# Shaping a nanobody against a DUF1127 protein

A glutamate sits on a helix of our target, a DUF1127 domain-containing protein from Rhodobacterales, with leucines close by. This site therefore offers a binder both charge and hydrophobic surface. Every structure and every verdict on binding here is computed, and none is measured.

Here is the target: MTATRSHSRLDVFLEAGRRFLQQKRADAQEAIARYKVYSATKAELSSLSDRSLRDLGIPRSSIRRLALEAAYGL

And here is the starting nanobody: QVQLQESGGGLVQAGGSLRLSCAASGSFFSFGRAGWYRQAPGKQRELVAVIIAVLSLSADSVKGRFTISRDNAKNTVYLQMDSLRPEDTAVYYCNAYEPRGGQVDYWGQGTQVTVSS

Modelled complex:
């Protein structure tokens, strides 16, 4: 069963606009998720003791870089 | 209330492998940090590996041999231990830490790993 030729130009335009907004919402959600990974990773590494960081071979000066790598692949 | 239960320990010969599991009961495993510590007789507990979101880190003493991973669907954290040595003999403890809210540390009861020559 098909709704042949019943699509108006307005219907096509509105559907295209809906898809565009859905894509932009998804992009924003992805950016928020990546920032949450960065923020949480930085906080958790920062909360480790000096001994734990030494055992992991991680200086405190590298924590931000590691959190950026975890979140953004940098 | 979260309880952690380790399993998979035992006796293994040097060069062998074991996989430890840490199952969390209660709520979904959403801790900010989960990890494995070990304690040999007469020694202080030391960090072995930690997983934070997608970041997996191992202590220098076991780097390249031990790998931590997580399966959120099973609410379980794993420690894959390869190329085991007698100095890896210890009780292994699972740990999870939630820094938000109550900042609560959760610990398992421990599982014995014994590596013989």
């Amino acid at each position: 069963m098909t709704a042949t030729r019943s699509h108006s130009r307005l219907d096509v335009f509105l559907e295209a606009g809906r898809r565009f907004l859905q894509q932009k919402r998804a992009d924003a959600q992805e950016a928020i998720a990546r920032y949450k990974v960065y923020s949480a990773t930085k906080a958790e590494l920062s909360s480790l003791s000096d001994r734990s960081l030494r055992d992991l071979g991680i200086p405190r000066s590298s924590i931000r870089r590691l959190a950026l790598e975890a979140a953004y692949g940098l | 209330q979260v309880q952690l239960q380790e399993s998979g320990g035992g006796l293994v010969q040097a060069g062998g492998s074991l996989r430890l599991s840490c199952a969390a009961s209660g709520s979904f495993f959403s801790f900010g940090r989960a990890g494995w510590y070990r304690q040999a007789p007469g020694k202080q507990r030391e960090l072995v590996a930690v997983i934070i979101a997608v970041l997996s880190l191992s202590a220098d003493s076991v780097k390249g041999r031990f790998t931590i991973s997580r399966d959120n669907a099973k609410n379980t954290v794993y420690l894959q231990m390869d190329s085991l040595r007698p100095e890896d003999t210890a009780v292994y403890y699972c740990n999870a830490y939630e820094p938000r809210g109550g900042q609560v540390d959760y610990w398992g009861q421990g599982t014995q790993v014994t590596v013989s020559s």

Numbering runs sequentially along each chain, without an antibody scheme. Substitutions are always in the binder, and we compare each candidate with the reference, the best design so far.

At the outset, the binder's Arg33 in CDR1 forms a salt bridge with target Glu44. Its CDR2 residues Val50, Ile52 and Leu57 cover a hydrophobic patch that includes target Leu45, Leu56 and Ile58.

## 1. Ala53Ile + Ser56Pro + Pro99Arg

In CDR2, Ala53 grazes target Val37 and Thr41, while Ser56 has no lasting contact. Pro99, in CDR3, brushes target Glu44.

This variant's predicted engagement with the target intensifies, and it becomes the reference. Ile53 rests against target Ala40 and Thr41, Pro56 stays clear, and Arg99 gains a salt bridge to target Glu44 and a hydrogen bond to Ser47. Added packing and charge pairing may both help, but we cannot separate them.

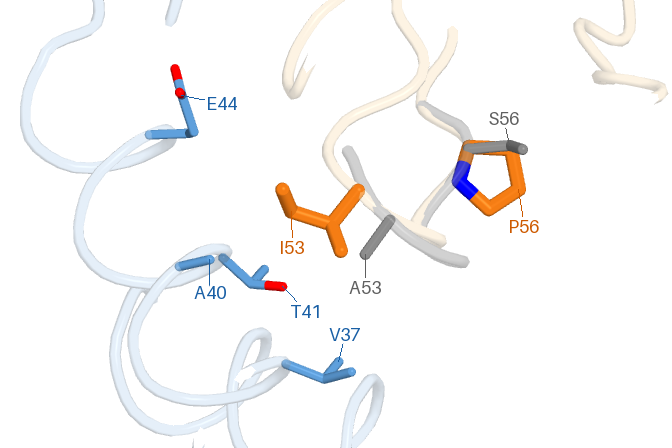
Ala53Ile and Ser56Pro near target Val37, Ala40, Thr41 and Glu44, with old side chains gray, new ones orange and target residues blue. The close-ups each come from a single predicted structure, whose polar contacts are dashed; the text follows the consensus of the predictions, so the two can differ.

## 2. Gly32Asn + Glu98Ser + Val104His

Gly32, in CDR1, only skims target Glu44, and the two CDR3 residues have no steady partner.

The modelled grip neither tightens nor loosens, so the reference stays. Asn32 hydrogen-bonds to target Glu44, while Ser98 and His104 remain uninvolved. Perhaps a glutamate already served by arginines has little more to give.

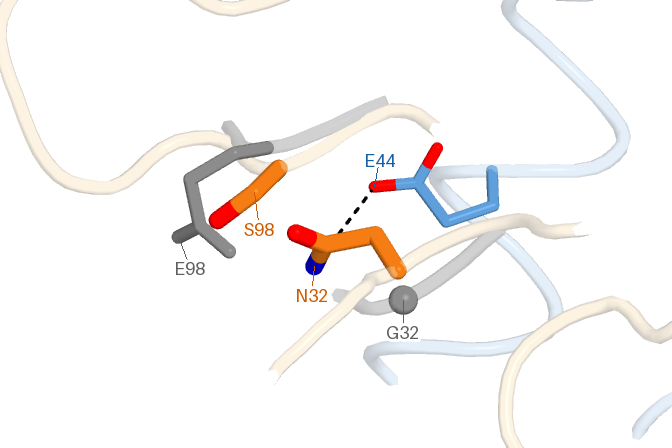
Gly32Asn and Glu98Ser, with target Glu44.

## 3. Val50Ala + Leu55Arg + Tyr97Phe

Val50 leans on target Leu56. Leu55 lightly touches target Thr41, Leu45, Leu66 and Ala70, and Tyr97 of CDR3 grazes target Glu44.

In silico, affinity falls far below the reference. Ala50 no longer reaches target Leu56, and Phe97 stays marginal. Arg55 finds a salt bridge with target Glu69, which apparently cannot offset the lost hydrophobic contact.

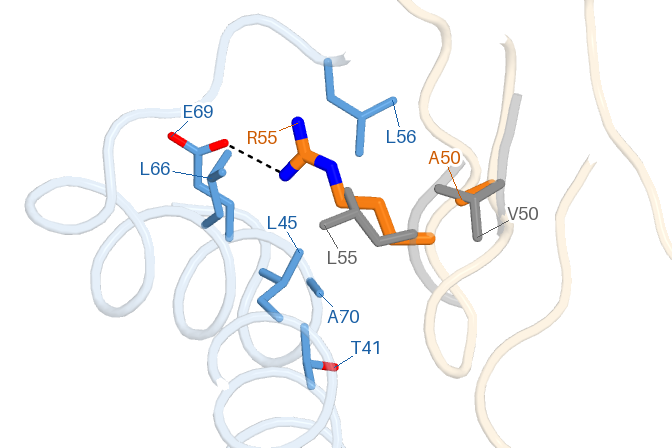
Leu55Arg and Val50Ala among target Leu45, Leu56, Leu66 and Glu69.

## 4. Arg33Tyr + Ile52Met + Ser58Phe

Besides its salt bridge, Arg33 hydrogen-bonds to target Ser47 and lies along Leu48. Ile52 nestles against target Thr41, Glu44 and Leu45, while Ser58, in CDR2, brushes target Leu56.

With these substitutions, predicted binding is greatly weakened, and no reliable complex emerges. Tyrosine lacks arginine's charge and methionine lacks isoleucine's branching, so either loss could matter.

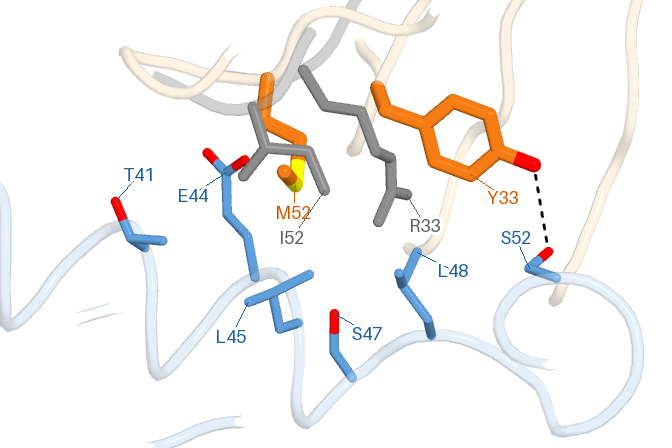
Ile52Met and Arg33Tyr beside target Thr41, Glu44, Leu45 and Ser47.

## 5. Gly32Glu + Ile52Arg + Leu55Met

Gly32 and Leu55 make only glancing contacts, whereas Ile52 sits firmly on the target helix.

Predicted engagement fades sharply, leaving no trustworthy placement. Plausibly, Glu32 repels target Glu44, or Arg52 forces a charge against target Leu45.

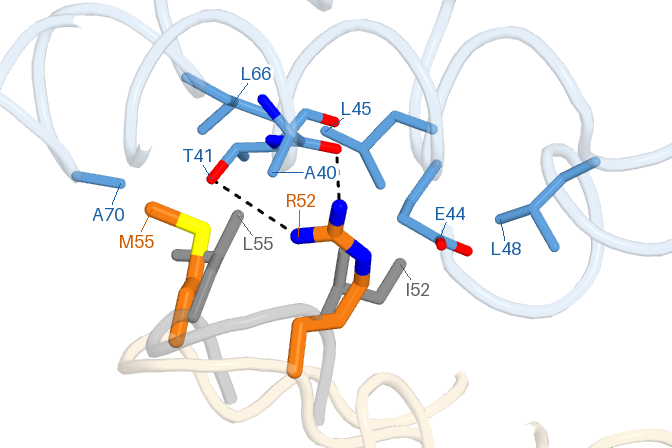
Ile52Arg and Leu55Met near target Thr41, Glu44, Leu45 and Leu66.

## 6. Gly32Phe + Ile53Thr + Leu57Phe

Gly32 skims target Glu44, Ile53 meets target Ala40 and Thr41, and Leu57 covers target Leu56 and Ile58.

The computed grip holds level, and we keep the reference. Phe32 lies against target Ala40 and Glu44. Thr53 preserves the packing and hydrogen-bonds to target Thr41, and Phe57 extends to target Leu45 and Leu66. Meanwhile, framework Gln44 loses its hydrogen bond to target Arg51. There seems to be room for these rings, without any net reward.

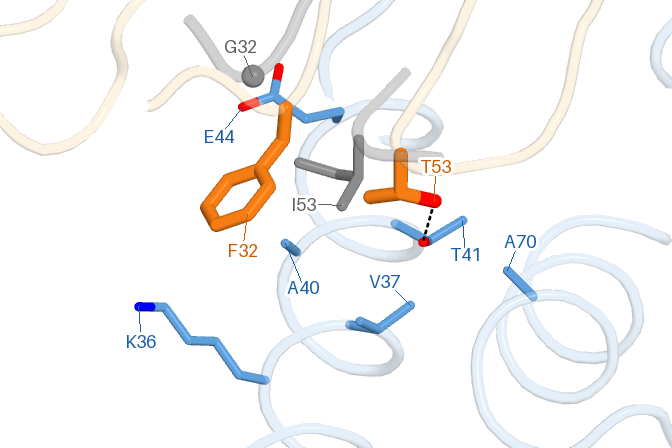
Ile53Thr and Gly32Phe beside target Val37, Ala40, Thr41 and Glu44.

## 7. Gly32Ser + Ile53Val + Glu98Leu

Again we start with Gly32 near target Glu44, Ile53 on target Ala40 and Thr41, and Glu98 unengaged.

In silico, affinity is on par with the reference, which stands. Val53 keeps isoleucine's partners, and Leu98 finds none. Ser32 hydrogen-bonds to target Glu44, but the binder's Arg33 and Arg99 both release target Ser47, so gains and losses may cancel.

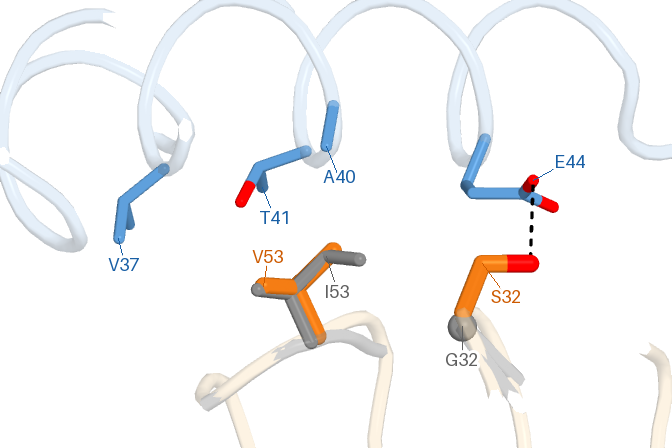
Ile53Val and Gly32Ser with target Val37, Ala40, Thr41 and Glu44.

## 8. Phe29Ala + Val104His + Asp105Glu

None of these residues, Phe29 in CDR1 and the others in CDR3, touches the target consistently.

Introducing the substitutions leaves predicted binding essentially unchanged, and they are not kept. The new side chains also stay off the target, which probably explains the indifference.

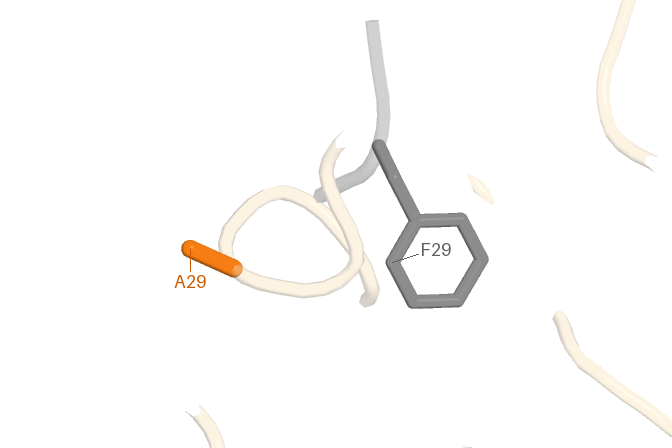
Phe29Ala, with the old binder laid onto the new pose and no target residue close enough to draw.

## 9. Gly32Thr + Ile53Val + Ser58Tyr

Ile53 rests on target Ala40 and Thr41, while Gly32 and Ser58 merely brush target Glu44 and Leu56, respectively.

Engagement likely remains steady in the model, and the reference stays. Thr32 hydrogen-bonds to target Glu44, Val53 also reaches target Val37, and Tyr58 remains peripheral. Possibly offsetting the gains, framework Asp60 and Lys63 lose their hydrogen bonds to the backbone of target Asp55 and Leu56.

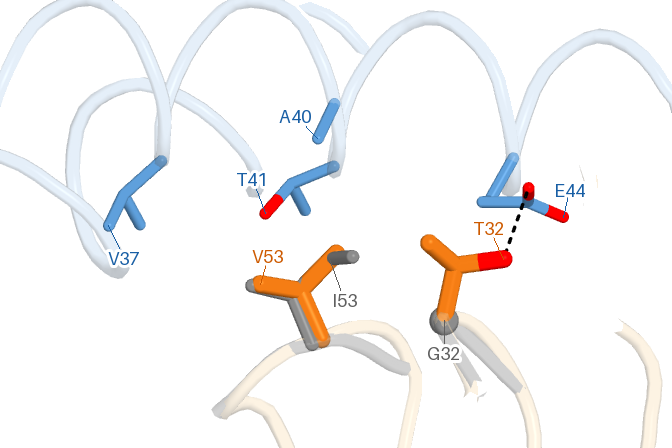
Ile53Val and Gly32Thr against target Val37, Ala40, Thr41 and Glu44.

## 10. Arg33Thr + Leu55Ile + Ala59Pro

Arg33 holds target Glu44, Ser47 and Leu48. Leu55 skirts the hydrophobic patch, and Ala59, in CDR2, grazes target Asp55 and Leu56.

The predicted grip loosens drastically, with no dependable binding mode. Threonine is too short and uncharged to replace arginine, although proline could also distort the backbone.

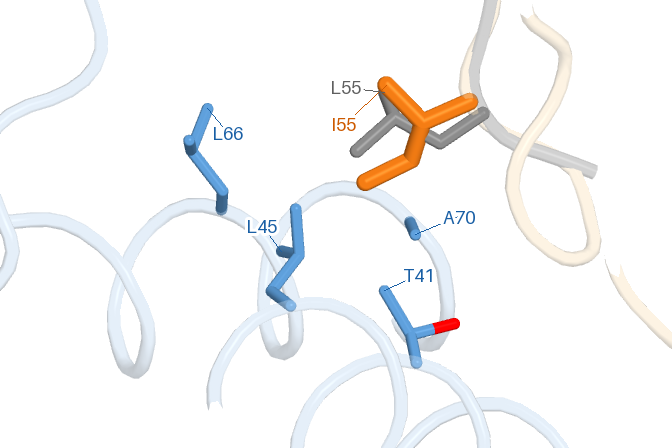
Leu55Ile near target Thr41, Leu45, Leu66 and Ala70.

## 11. Ile52Leu + Leu57Tyr + Ser58Gly

Ile52 contacts target Thr41, Glu44 and Leu45. Leu57 covers target Leu56 and Ile58, with Ser58 at the margin.

Computed affinity declines steeply relative to the reference. Tyr57 and Gly58 retain the old contacts, but the binder's Leu52 and Ile53 both lose target Thr41, and Arg33 loses its salt bridge. Even an isomer at position 52 may shift the fit, though the tyrosine's hydroxyl or the glycine's flexibility could contribute.

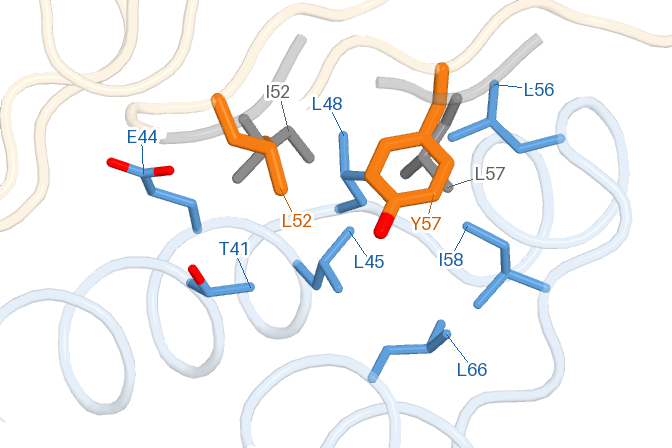
Ile52Leu and Leu57Tyr among target Thr41, Leu45, Leu56 and Ile58.

## 12. Val50Ala + Ile53Phe + Tyr97Arg

Val50 touches target Leu56, Ile53 meets target Ala40 and Thr41, and Tyr97 grazes target Glu44.

With this trio, modelled binding is much weaker. Phe53 keeps isoleucine's partners, and Arg97 forms no salt bridge. Ala50 again loses target Leu56, and the hydrogen bonds from framework Asp60 and Lys63 vanish. Shrinking Val50 is the suspect shared with candidate 3.

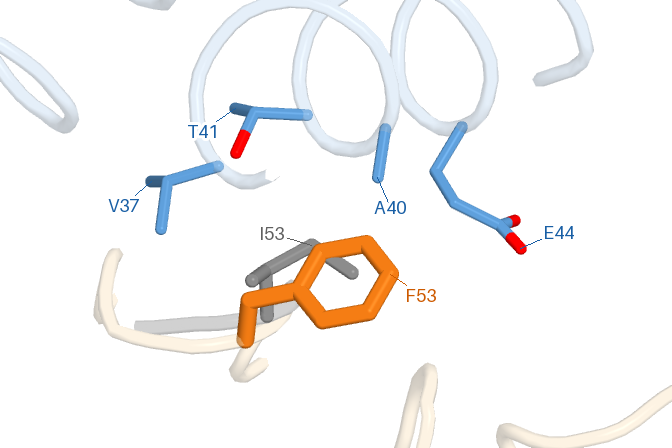
Ile53Phe beside target Val37, Ala40, Thr41 and Glu44.

## 13. Gly32Asn + Leu55Phe + Ala59Thr

All three contacts start out light: Gly32 with target Glu44, Leu55 around target Leu66 and Ala70, and Ala59 with target Asp55 and Leu56.

Predicted engagement fades, plainly but not drastically. Asn32 settles against target Glu44, Phe55 against Ala70, and Thr59 against Asp55 and Leu56. However, the binder's Val50 and Leu57 both slip off target Leu56, suggesting that bulk at the rim displaces the central contacts.

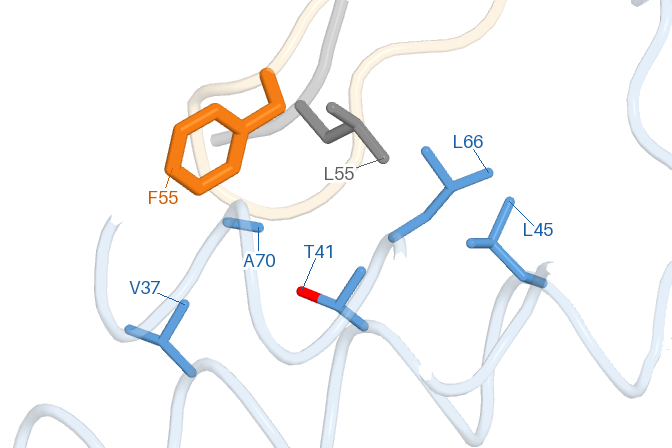
Leu55Phe near target Thr41, Leu45, Leu66 and Ala70.

## 14. Gly32Asn + Ala34Leu + Ile53Val

Gly32 skims target Glu44, Ala34 in CDR1 has no steady contact, and Ile53 rests on target Ala40 and Thr41.

The modelled grip tightens, and this becomes the reference. Asn32 and the binder's existing Arg99 now press against target Glu44, while Val53 adds target Val37. Asn32 and Val53 each appeared earlier without a net gain, and Leu34 stays off the target. It might support the loops from within, but the contacts do not settle the cause.

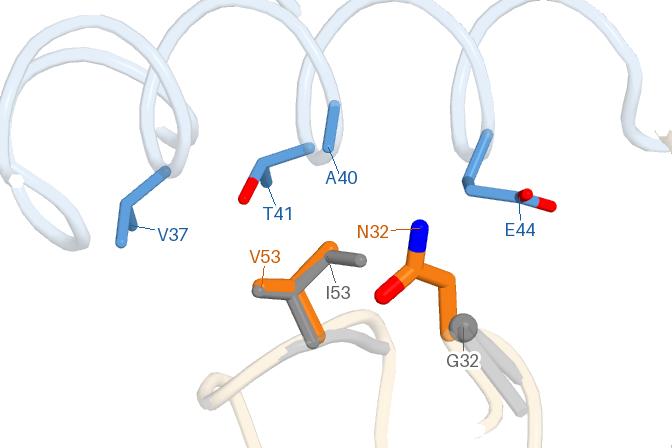
Ile53Val and Gly32Asn with target Val37, Ala40, Thr41 and Glu44.

## 15. Val53Ile + Val54Pro + Ser58Tyr

Val53 spans target Val37, Ala40 and Thr41. Its neighbor Val54 grazes target Val37 and Ala70, and Ser58 brushes target Leu56.

In silico, affinity drops far below the reference. All three new residues touch only lightly, and the binder loses Arg33's salt bridge and Val50's packing. Since Ile53 and Tyr58 were tolerated before, proline may be bending CDR2 out of position.

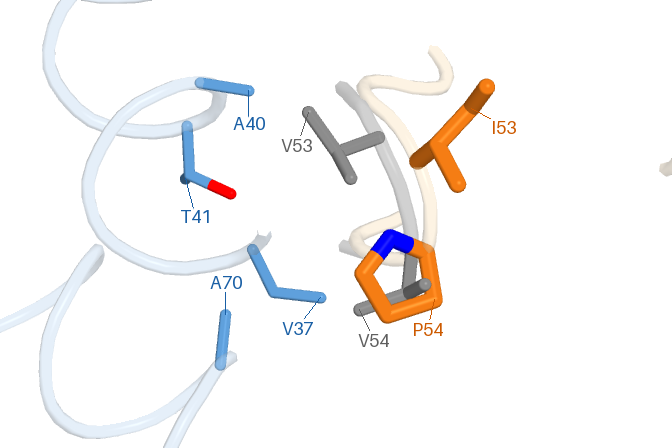
Val53Ile and Val54Pro near target Val37, Ala40, Thr41 and Ala70.

## 16. Val50Arg + Leu55Phe + Ser58Asn

Val50 leans on target Leu56, while Leu55 and Ser58 sit at the fringe of the patch.

These substitutions severely weaken predicted binding, and the model finds no convincing arrangement. A long, charged side chain probably suits target Leu56 poorly, and Phe55 has already accompanied a decline.

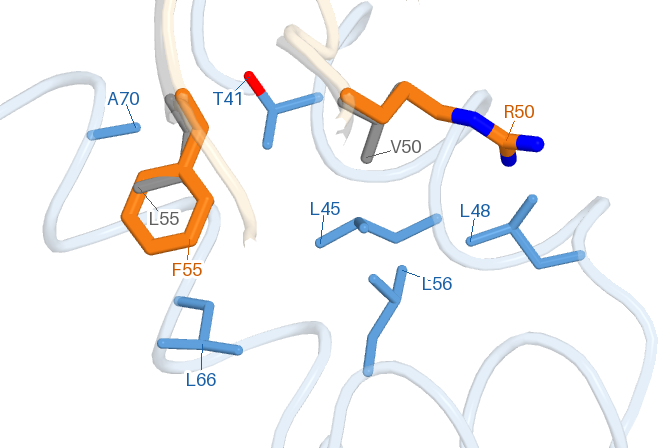
Leu55Phe and Val50Arg among target Leu45, Leu48, Leu56 and Leu66.

## 17. Val50Lys + Ile52Asn + Val54Phe

Val50 and Ile52 cover target Leu56 and Leu45, respectively, and Val54 lightly touches target Val37 and Ala70.

Computed engagement fades badly, and the binder's position becomes uncertain. Putting charged and polar groups against leucines likely costs them their water without offering partners in return.

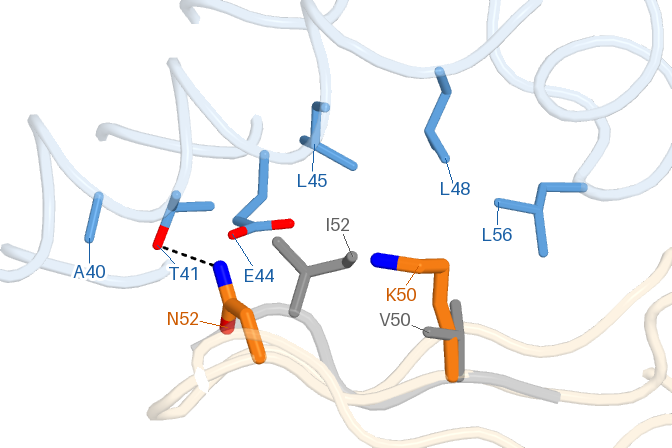
Ile52Asn and Val50Lys near target Thr41, Glu44, Leu45 and Leu56.

## 18. Arg33Asp + Val53Gly + Arg99Tyr

Both arginines form salt bridges with target Glu44, and Val53 spans target Val37, Ala40 and Thr41.

The predicted grip loosens enormously, with no credible complex. Neither salt bridge can survive, aspartate may repel the glutamate, and glycine has no side chain to pack.

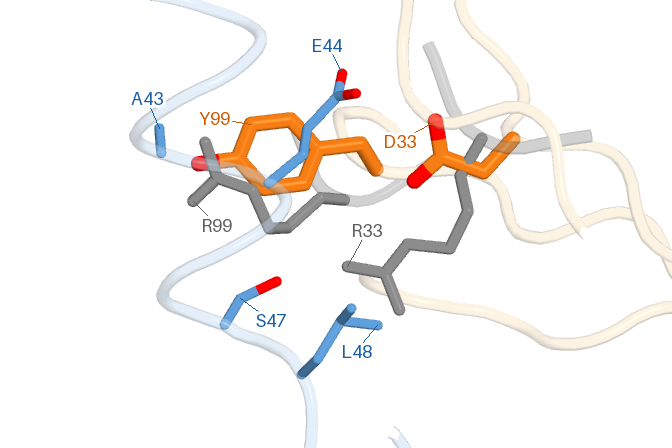
Arg99Tyr and Arg33Asp beside target Ala43, Glu44, Ser47 and Leu48.

## What this target wants

The best design is candidate 14: QVQLQESGGGLVQAGGSLRLSCAASGSFFSFNRLGWYRQAPGKQRELVAVIIVVLPLSADSVKGRFTISRDNAKNTVYLQMDSLRPEDTAVYYCNAYERRGGQVDYWGQGTQVTVSS

It carries Gly32Asn + Ala34Leu + Ala53Val + Ser56Pro + Pro99Arg. Its modelled interface is confident, and it is predicted to bind far better than the start.

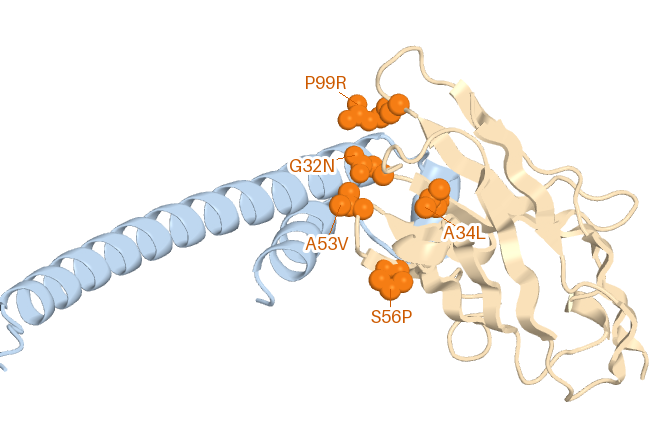
The final complex, with the target pale blue, the binder pale orange and the side chains that differ from the start as orange spheres.

The predictions favor arginines at binder positions 33 and 99, facing target Glu44. They also favor branched hydrophobic residues on the patch: Val50 against target Leu56, and Ile52 against target Thr41 and Leu45. Every candidate altering binder position 33, 50 or 52 fares far worse in the model, though always with other substitutions present.

Binder position 53 suits valine, isoleucine or threonine, and 57 accepts leucine or phenylalanine. Position 32 tolerates several uncharged side chains, and Leu34 is worth keeping, although its role is unresolved. In the framework, preserve Leu47 against target Leu56, along with the hydrogen bonds from Gln44, Asp60 and Lys63.

The predictions argue against acids near target Glu44, and against small, polar or charged residues at binder positions 50 and 52. They also suggest caution with proline at 54 or 59 and with replacing Leu55. Above all, they favor protecting the central contacts over adding new ones at the rim.